# A nanobody against a YcfA family protein

A lone tryptophan, the only one in the target's sequence, sat in a loop at the edge of the site considered here, beside helices bearing leucines, lysines and glutamates. The target was a YcfA family protein from Cyanophyceae, possibly just one domain of it, and the binder was a nanobody. All structures and outcomes were computed: a model built each interface, and its score served as a prediction of binding.

Target sequence: MSKLKKLIKQFLNRPPEVKFEDLRLLLEAFGFEEKRSKGSHHSFRDSQGRTVTVPKKGGQKVKGVYVQQIIDLLNLEEWSDEDTESEEETD

Starting nanobody sequence: EVQLQASGGGLVQAGGSLRLSCAASRSTYIILETGWYRQAPGKQRELVASIILSGRTNYPDSVKGRFAISRDNAENTVYLQMNSLKPEDTAVYYCNTLTSNGRDFWGQGTQVTVSS

Residues are numbered sequentially along each chain, without an antibody numbering scheme. In the starting model, the nanobody's Leu32 in CDR1 and Leu98 in CDR3 both lay against the target's Leu4 and Trp79, while CDR2 covered the target's stretch from Glu28 to Gly31. Each trial made one swap in the baseline, the best design up to that point.

## Trial 1: arginine 56 to aspartate

Changing arginine 56 to aspartate in CDR2 was predicted to be damaging. The arginine had formed a salt bridge with the target's Glu28, although it also lay near the like charge of the target's Arg24. Aspartate could in principle have suited Arg24, but it was shorter and would have faced Glu28 with another negative charge. The model could not place the variant reliably, so the loss of the bridge was only a plausible explanation.

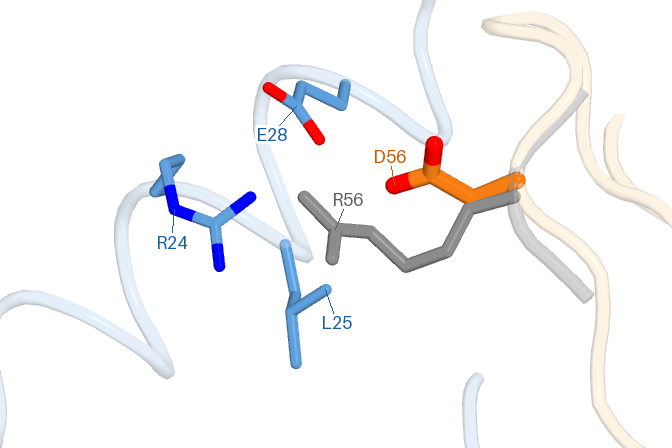
Arginine 56 to aspartate near the target's Arg24, Leu25 and Glu28, with the old side chain in gray, the new one in orange and target residues in blue. Only one of the repeated predictions is pictured each time, with dashes for its possible hydrogen bonds; the text goes by what most predictions agree on, which may be fewer bonds.

## Trial 2: leucine 98 to valine

Predicted binding was reduced when leucine 98 in CDR3 became valine. The leucine had rested against the target's Leu4, Lys5 and Trp79. Valine kept the hydrophobic character but was a carbon shorter and branched nearer the backbone, which may have spoiled the fit. No dependable binding geometry emerged to confirm this.

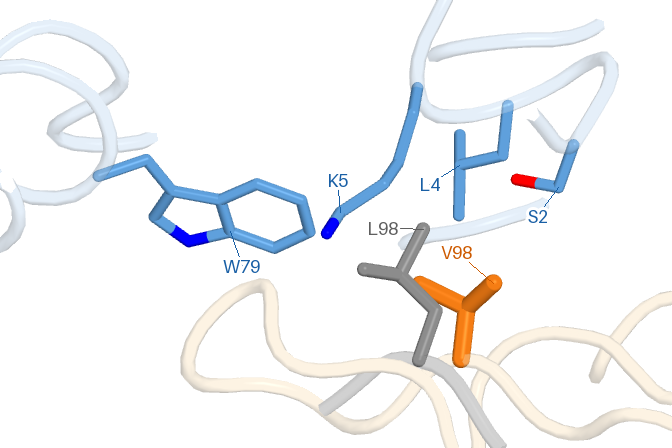
Leucine 98 to valine, shown with the target's Ser2, Leu4, Lys5 and Trp79.

## Trial 3: glutamate 33 to lysine

With glutamate 33 in CDR1 changed to lysine, the nanobody was less likely to bind, by the model. The glutamate had made a hydrogen bond to the target's Ser2 and touched its Leu4. Lysine could not accept a hydrogen bond, and it brought positive charge toward a segment already carrying the target's Lys3 and Lys5. Either could have mattered, but the variant's position on the target was uncertain.

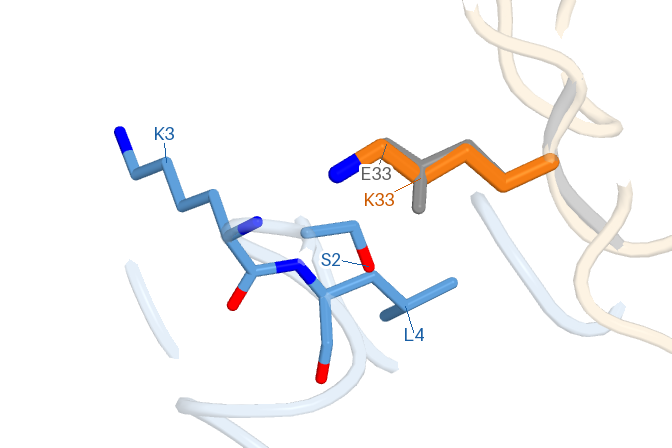
Glutamate 33 to lysine, with the variant laid onto the earlier design's pose beside the target's Ser2, Lys3 and Leu4.

## Trial 4: aspartate 104 to glutamate

The swap of aspartate 104 to glutamate in CDR3 was predicted to be tolerated. Aspartate had made a salt bridge with the target's Lys5, whereas the longer glutamate simply lay against that lysine. Keeping a negative charge nearby may have been enough. With nothing gained, the baseline retained aspartate.

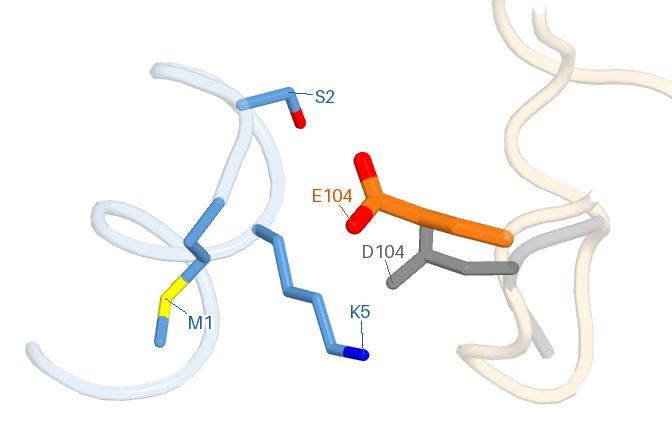
Aspartate 104 to glutamate beside the target's Met1, Ser2 and Lys5.

## Trial 5: leucine 98 to proline

The variant changing leucine 98 to proline underperformed in silico. Proline's compact ring was unlikely to reproduce the leucine's contacts with the target's Leu4, Lys5 and Trp79, and its restricted backbone could have reshaped CDR3. The model found no convincing pose with which to separate these possibilities.

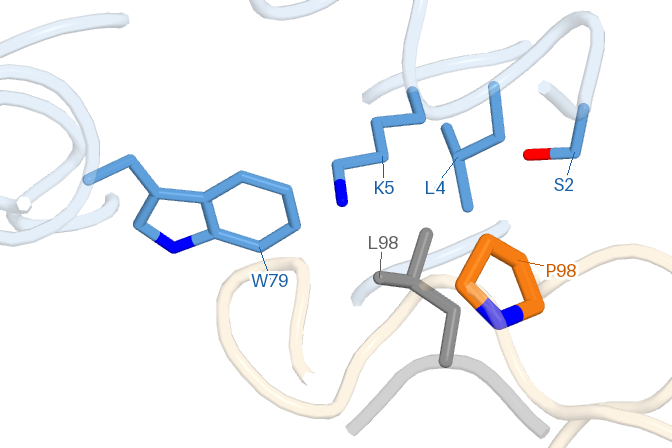
Leucine 98 to proline, with the variant superimposed on the earlier design's pose near the target's Ser2, Leu4, Lys5 and Trp79.

## Trial 6: leucine 98 to methionine

Predicted affinity decreased on changing leucine 98 to methionine. Methionine had about the same volume as leucine but was unbranched and more flexible, and the variant did not settle reliably on the target. Hydrophobicity and size alone therefore seemed insufficient to preserve the packing against the target's Leu4, Lys5 and Trp79.

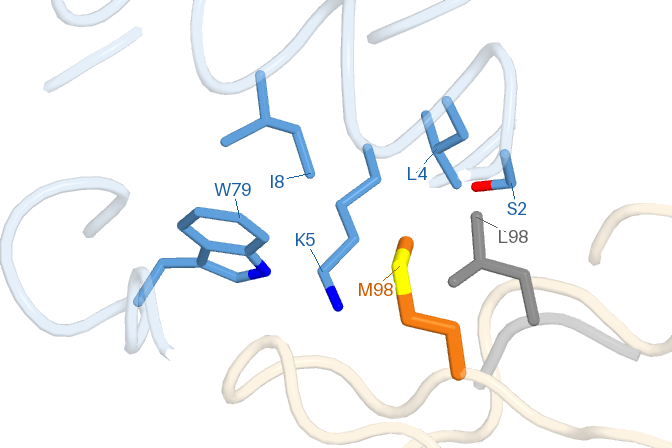
Leucine 98 to methionine among the target's Ser2, Leu4, Lys5, Ile8 and Trp79.

## Trial 7: leucine 98 to phenylalanine

Swapping leucine 98 to phenylalanine was predicted to be damaging. An aromatic ring offered more surface to the target's Leu4 and Trp79, but it also needed more room, and no trustworthy pose was obtained. Smaller, similar and larger side chains had now all fallen short, suggesting that the starting arrangement depended on leucine's particular shape.

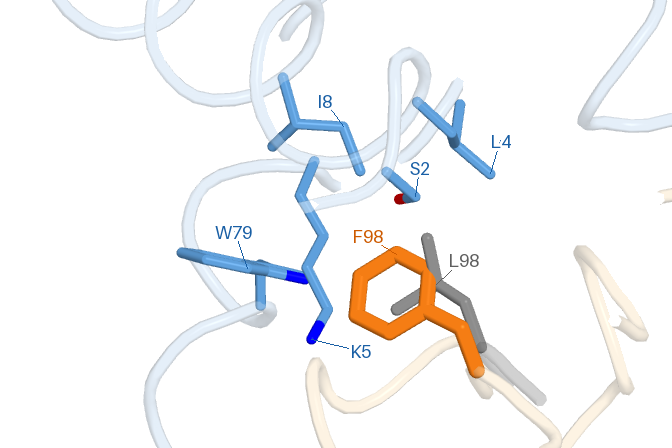
Leucine 98 to phenylalanine, drawn with the target's Ser2, Leu4, Lys5, Ile8 and Trp79.

## Trial 8: arginine 103 to glutamate

Predicted binding was essentially unchanged by turning arginine 103 to glutamate in CDR3. Neither side chain made a lasting contact with the target, which probably explained why even a charge reversal counted for so little. The swap was not kept.

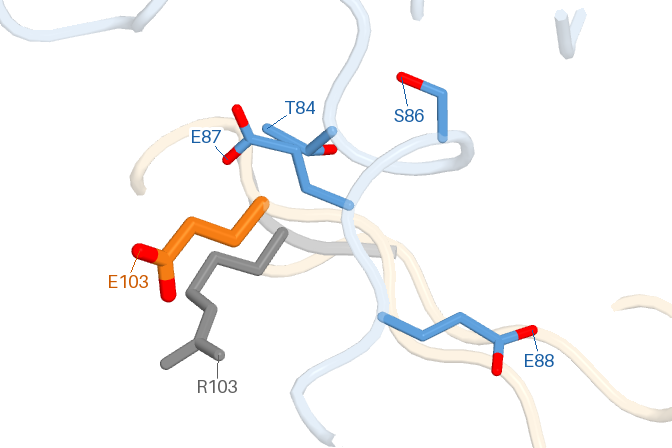
Arginine 103 to glutamate, shown with the target's Thr84, Ser86, Glu87 and Glu88.

## Trial 9: serine 100 to methionine

Changing serine 100 to methionine in CDR3 left the nanobody less likely to bind, by the model. The serine had been linked to the target's Trp79 by a backbone hydrogen bond. Such a bond depends on where the loop lies, and a bulkier side chain might have displaced the loop. The variant's pose was too doubtful to establish the cause.

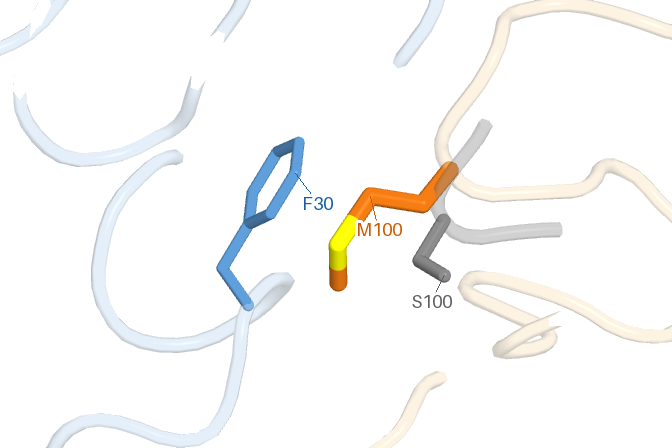
Serine 100 to methionine near the target's Phe30.

## Trial 10: arginine 103 to glutamine

The swap of arginine 103 to glutamine was predicted to be tolerated. The arginine had no stable partner on the target, so a neutral replacement had little to disrupt. This agreed with the glutamate result, although here the model was unsure how the proteins fitted together. The baseline stayed as it was.

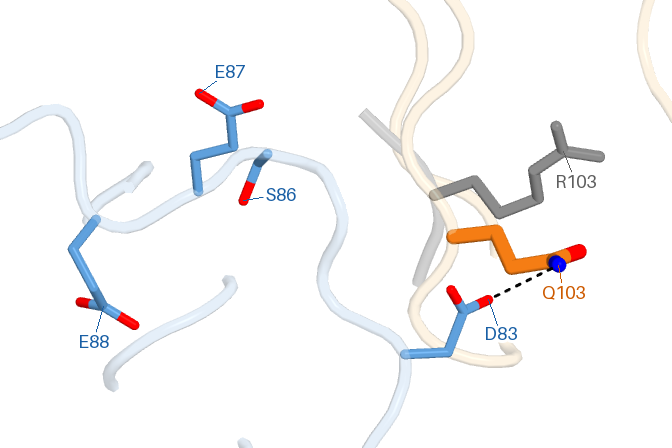
Arginine 103 to glutamine, drawn with the target's Asp83, Ser86, Glu87 and Glu88.

## Trial 11: arginine 56 to asparagine

Predicted affinity decreased when arginine 56 was changed to asparagine, and the pose was again unreliable. Asparagine removed the like-charge pairing with the target's Arg24 without adding a negative charge, but it could not form the salt bridge to the target's Glu28. Since aspartate had also lost ground, arginine's reach or positive charge probably mattered in the starting interface.

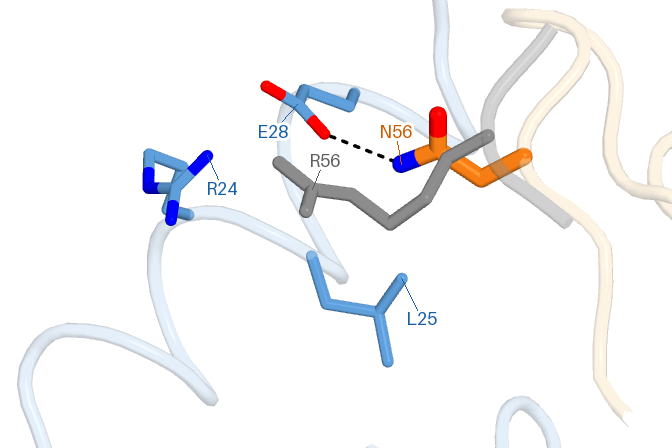
Arginine 56 to asparagine beside the target's Arg24, Leu25 and Glu28.

## Trial 12: leucine 53 to valine

Shortening leucine 53 to valine in CDR2 left predicted binding about the same. The leucine had lain against the target's Phe30 and Gly31, and a smaller hydrophobic residue may have served equally well there. The valine's contacts could not be assigned with confidence, and leucine was retained.

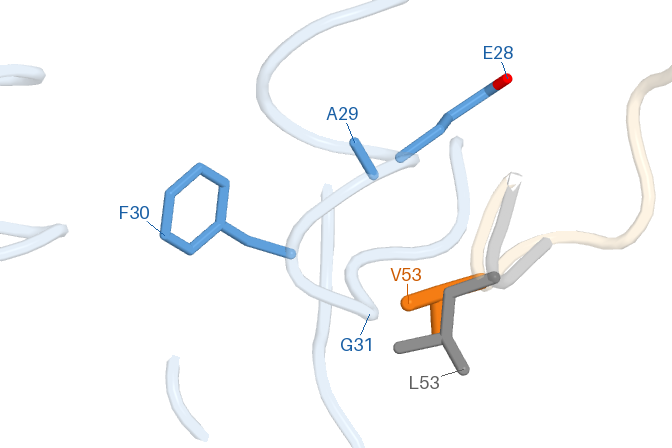
Leucine 53 to valine near the target's Glu28, Ala29, Phe30 and Gly31.

## Trial 13: glycine 102 to leucine

Predicted binding was greatly improved by changing glycine 102 to leucine in CDR3. Glycine, with no side chain, had only grazed the target's Lys5, Trp79 and Glu82. Leucine nestled against the target's Phe30, Leu76, Glu78 and Trp79, and covering this largely hydrophobic patch was the likeliest source of the gain.

The nanobody also shifted on the target. Its Asn96 gained a hydrogen bond to the target's Lys5, while its Ser100 lost the backbone hydrogen bond to Trp79, a bond that evidently was dispensable in the new arrangement. This design became the baseline.

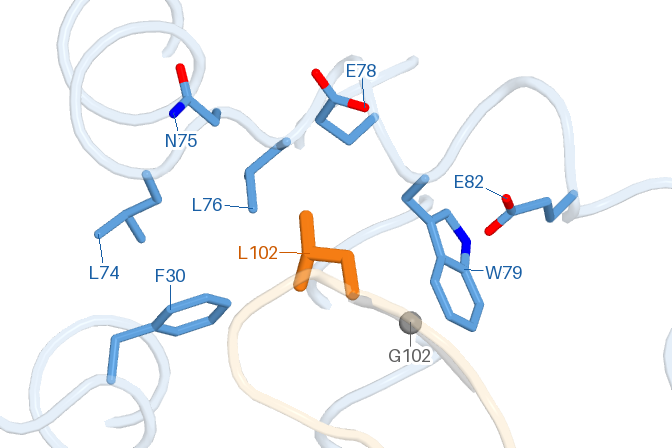
Glycine 102 to leucine among the target's Phe30, Leu74, Asn75, Leu76, Glu78, Trp79 and Glu82.

## Trial 14: serine 54 to isoleucine

Changing serine 54 to isoleucine in CDR2 gave a design that underperformed the new baseline in silico. Serine had touched the target's Glu28; isoleucine touched both Glu28 and Gly31, and the pose moved. Elsewhere, the nanobody's Leu32 gained contact with the target's Leu4, its Ser100 met Trp79, and its Leu102 formed a backbone hydrogen bond to Lys5.

However, the nanobody's Leu102 left the target's Phe30, its Leu98 left Trp79, and its Asn96 lost the hydrogen bond to Lys5. Giving up packing on the aromatic residues probably outweighed the additions, and serine was kept.

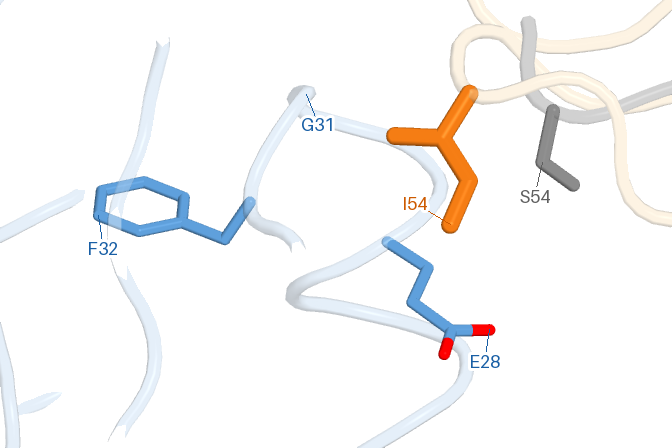
Serine 54 to isoleucine beside the target's Glu28, Gly31 and Phe32.

## Trial 15: leucine 98 to phenylalanine

On the baseline carrying Leu102, the swap of leucine 98 to phenylalanine was predicted to be advantageous. Leucine now touched only the target's Leu4 and Trp79. Phenylalanine kept both and extended to the target's Lys5 and Ile8, apparently more than repaying the loss of the nanobody's Asn96 hydrogen bond to Lys5.

The same swap had reduced predicted binding in trial 7, when position 102 was still glycine. Leu102 may have anchored CDR3, or shifted it, so that the ring could be accommodated. Phe98 joined Leu102 in the baseline.

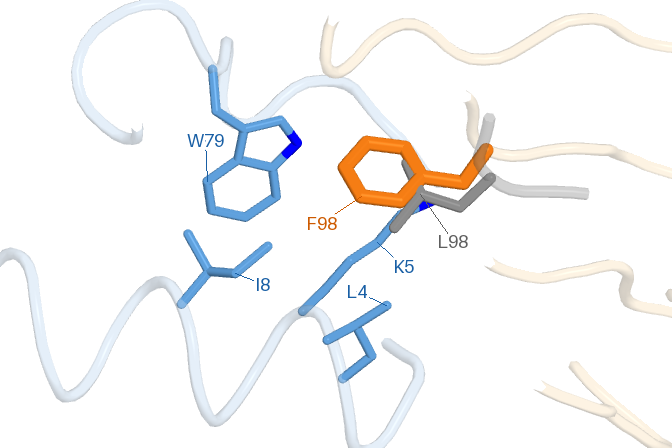
Leucine 98 to phenylalanine among the target's Leu4, Lys5, Ile8 and Trp79.

## Trial 16: leucine 32 to valine

Predicted affinity increased when leucine 32 in CDR1 was changed to valine. Leucine had contacted the target's Phe30, while the smaller valine met both Ala29 and Phe30. The pose shifted, bringing the nanobody's Ile52 onto the target's Leu4 and Leu25 and its Leu53 onto Ala29. Trimming one side chain seemed to let the neighboring CDR2 settle against the hydrophobic surface, and the swap was carried forward.

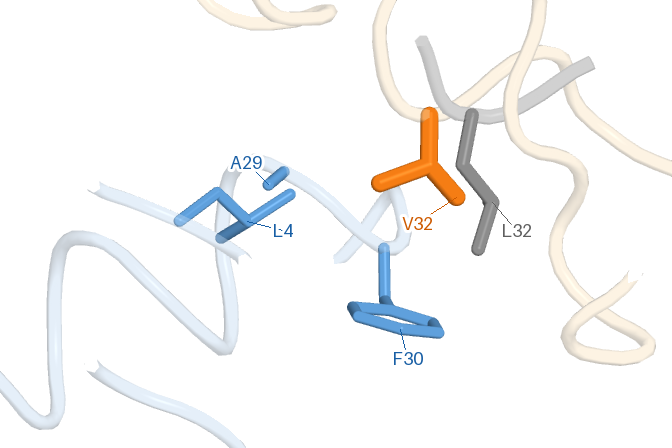
Leucine 32 to valine near the target's Leu4, Ala29 and Phe30.

## The resulting design

The best design overall combined Val32, Phe98 and Leu102. Its predicted binding was far better than that of the starting nanobody, and its interface was modelled with confidence.

Final nanobody sequence: EVQLQASGGGLVQAGGSLRLSCAASRSTYIIVETGWYRQAPGKQRELVASIILSGRTNYPDSVKGRFAISRDNAENTVYLQMNSLKPEDTAVYYCNTFTSNLRDFWGQGTQVTVSS

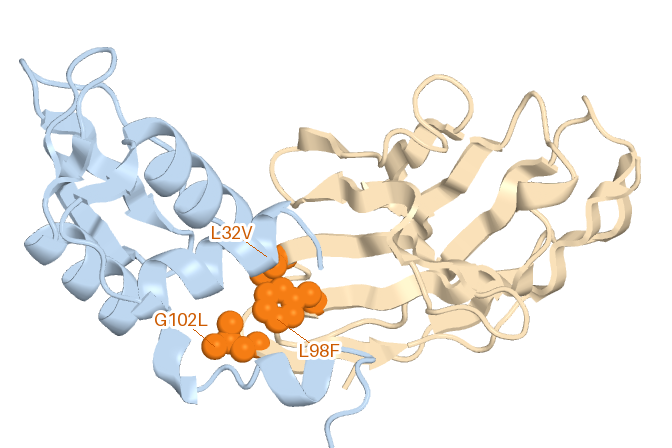
The whole final complex, with the target in pale blue, the nanobody in pale orange and the side chains that differ from the start as orange spheres.

## What the predictions favored at this site

The predictions favored well-fitted hydrophobic side chains around the target's Trp79 and Phe30. Leucine at nanobody position 102 brought the largest gain, covering both along with Leu76 and Glu78. With it in place, phenylalanine was preferred at position 98, ending up against the target's Lys5, Ile8 and Trp79. Position 32 favored the more compact valine, with the nanobody's Ile52 and Leu53 extending the packing across the target's Leu4, Leu25 and Ala29.

Acidic residues suited the target's amino-terminal segment, where the nanobody's Glu33 hydrogen-bonded to Ser2 and its Asp104 paired with Lys5. Arginine was preferred at nanobody position 56 in the starting design, although it finished against the target's Leu25 and near Lys3, without its original salt bridge. Position 103 appeared to matter little.

The model disfavored lysine at nanobody position 33, short polar or acidic residues at 56, isoleucine at 54, methionine at 100, and every replacement tried at 98 while 102 was glycine. Most of these were tested only in the starting design, and position 98 showed that a predicted preference could reverse once a neighbor had changed.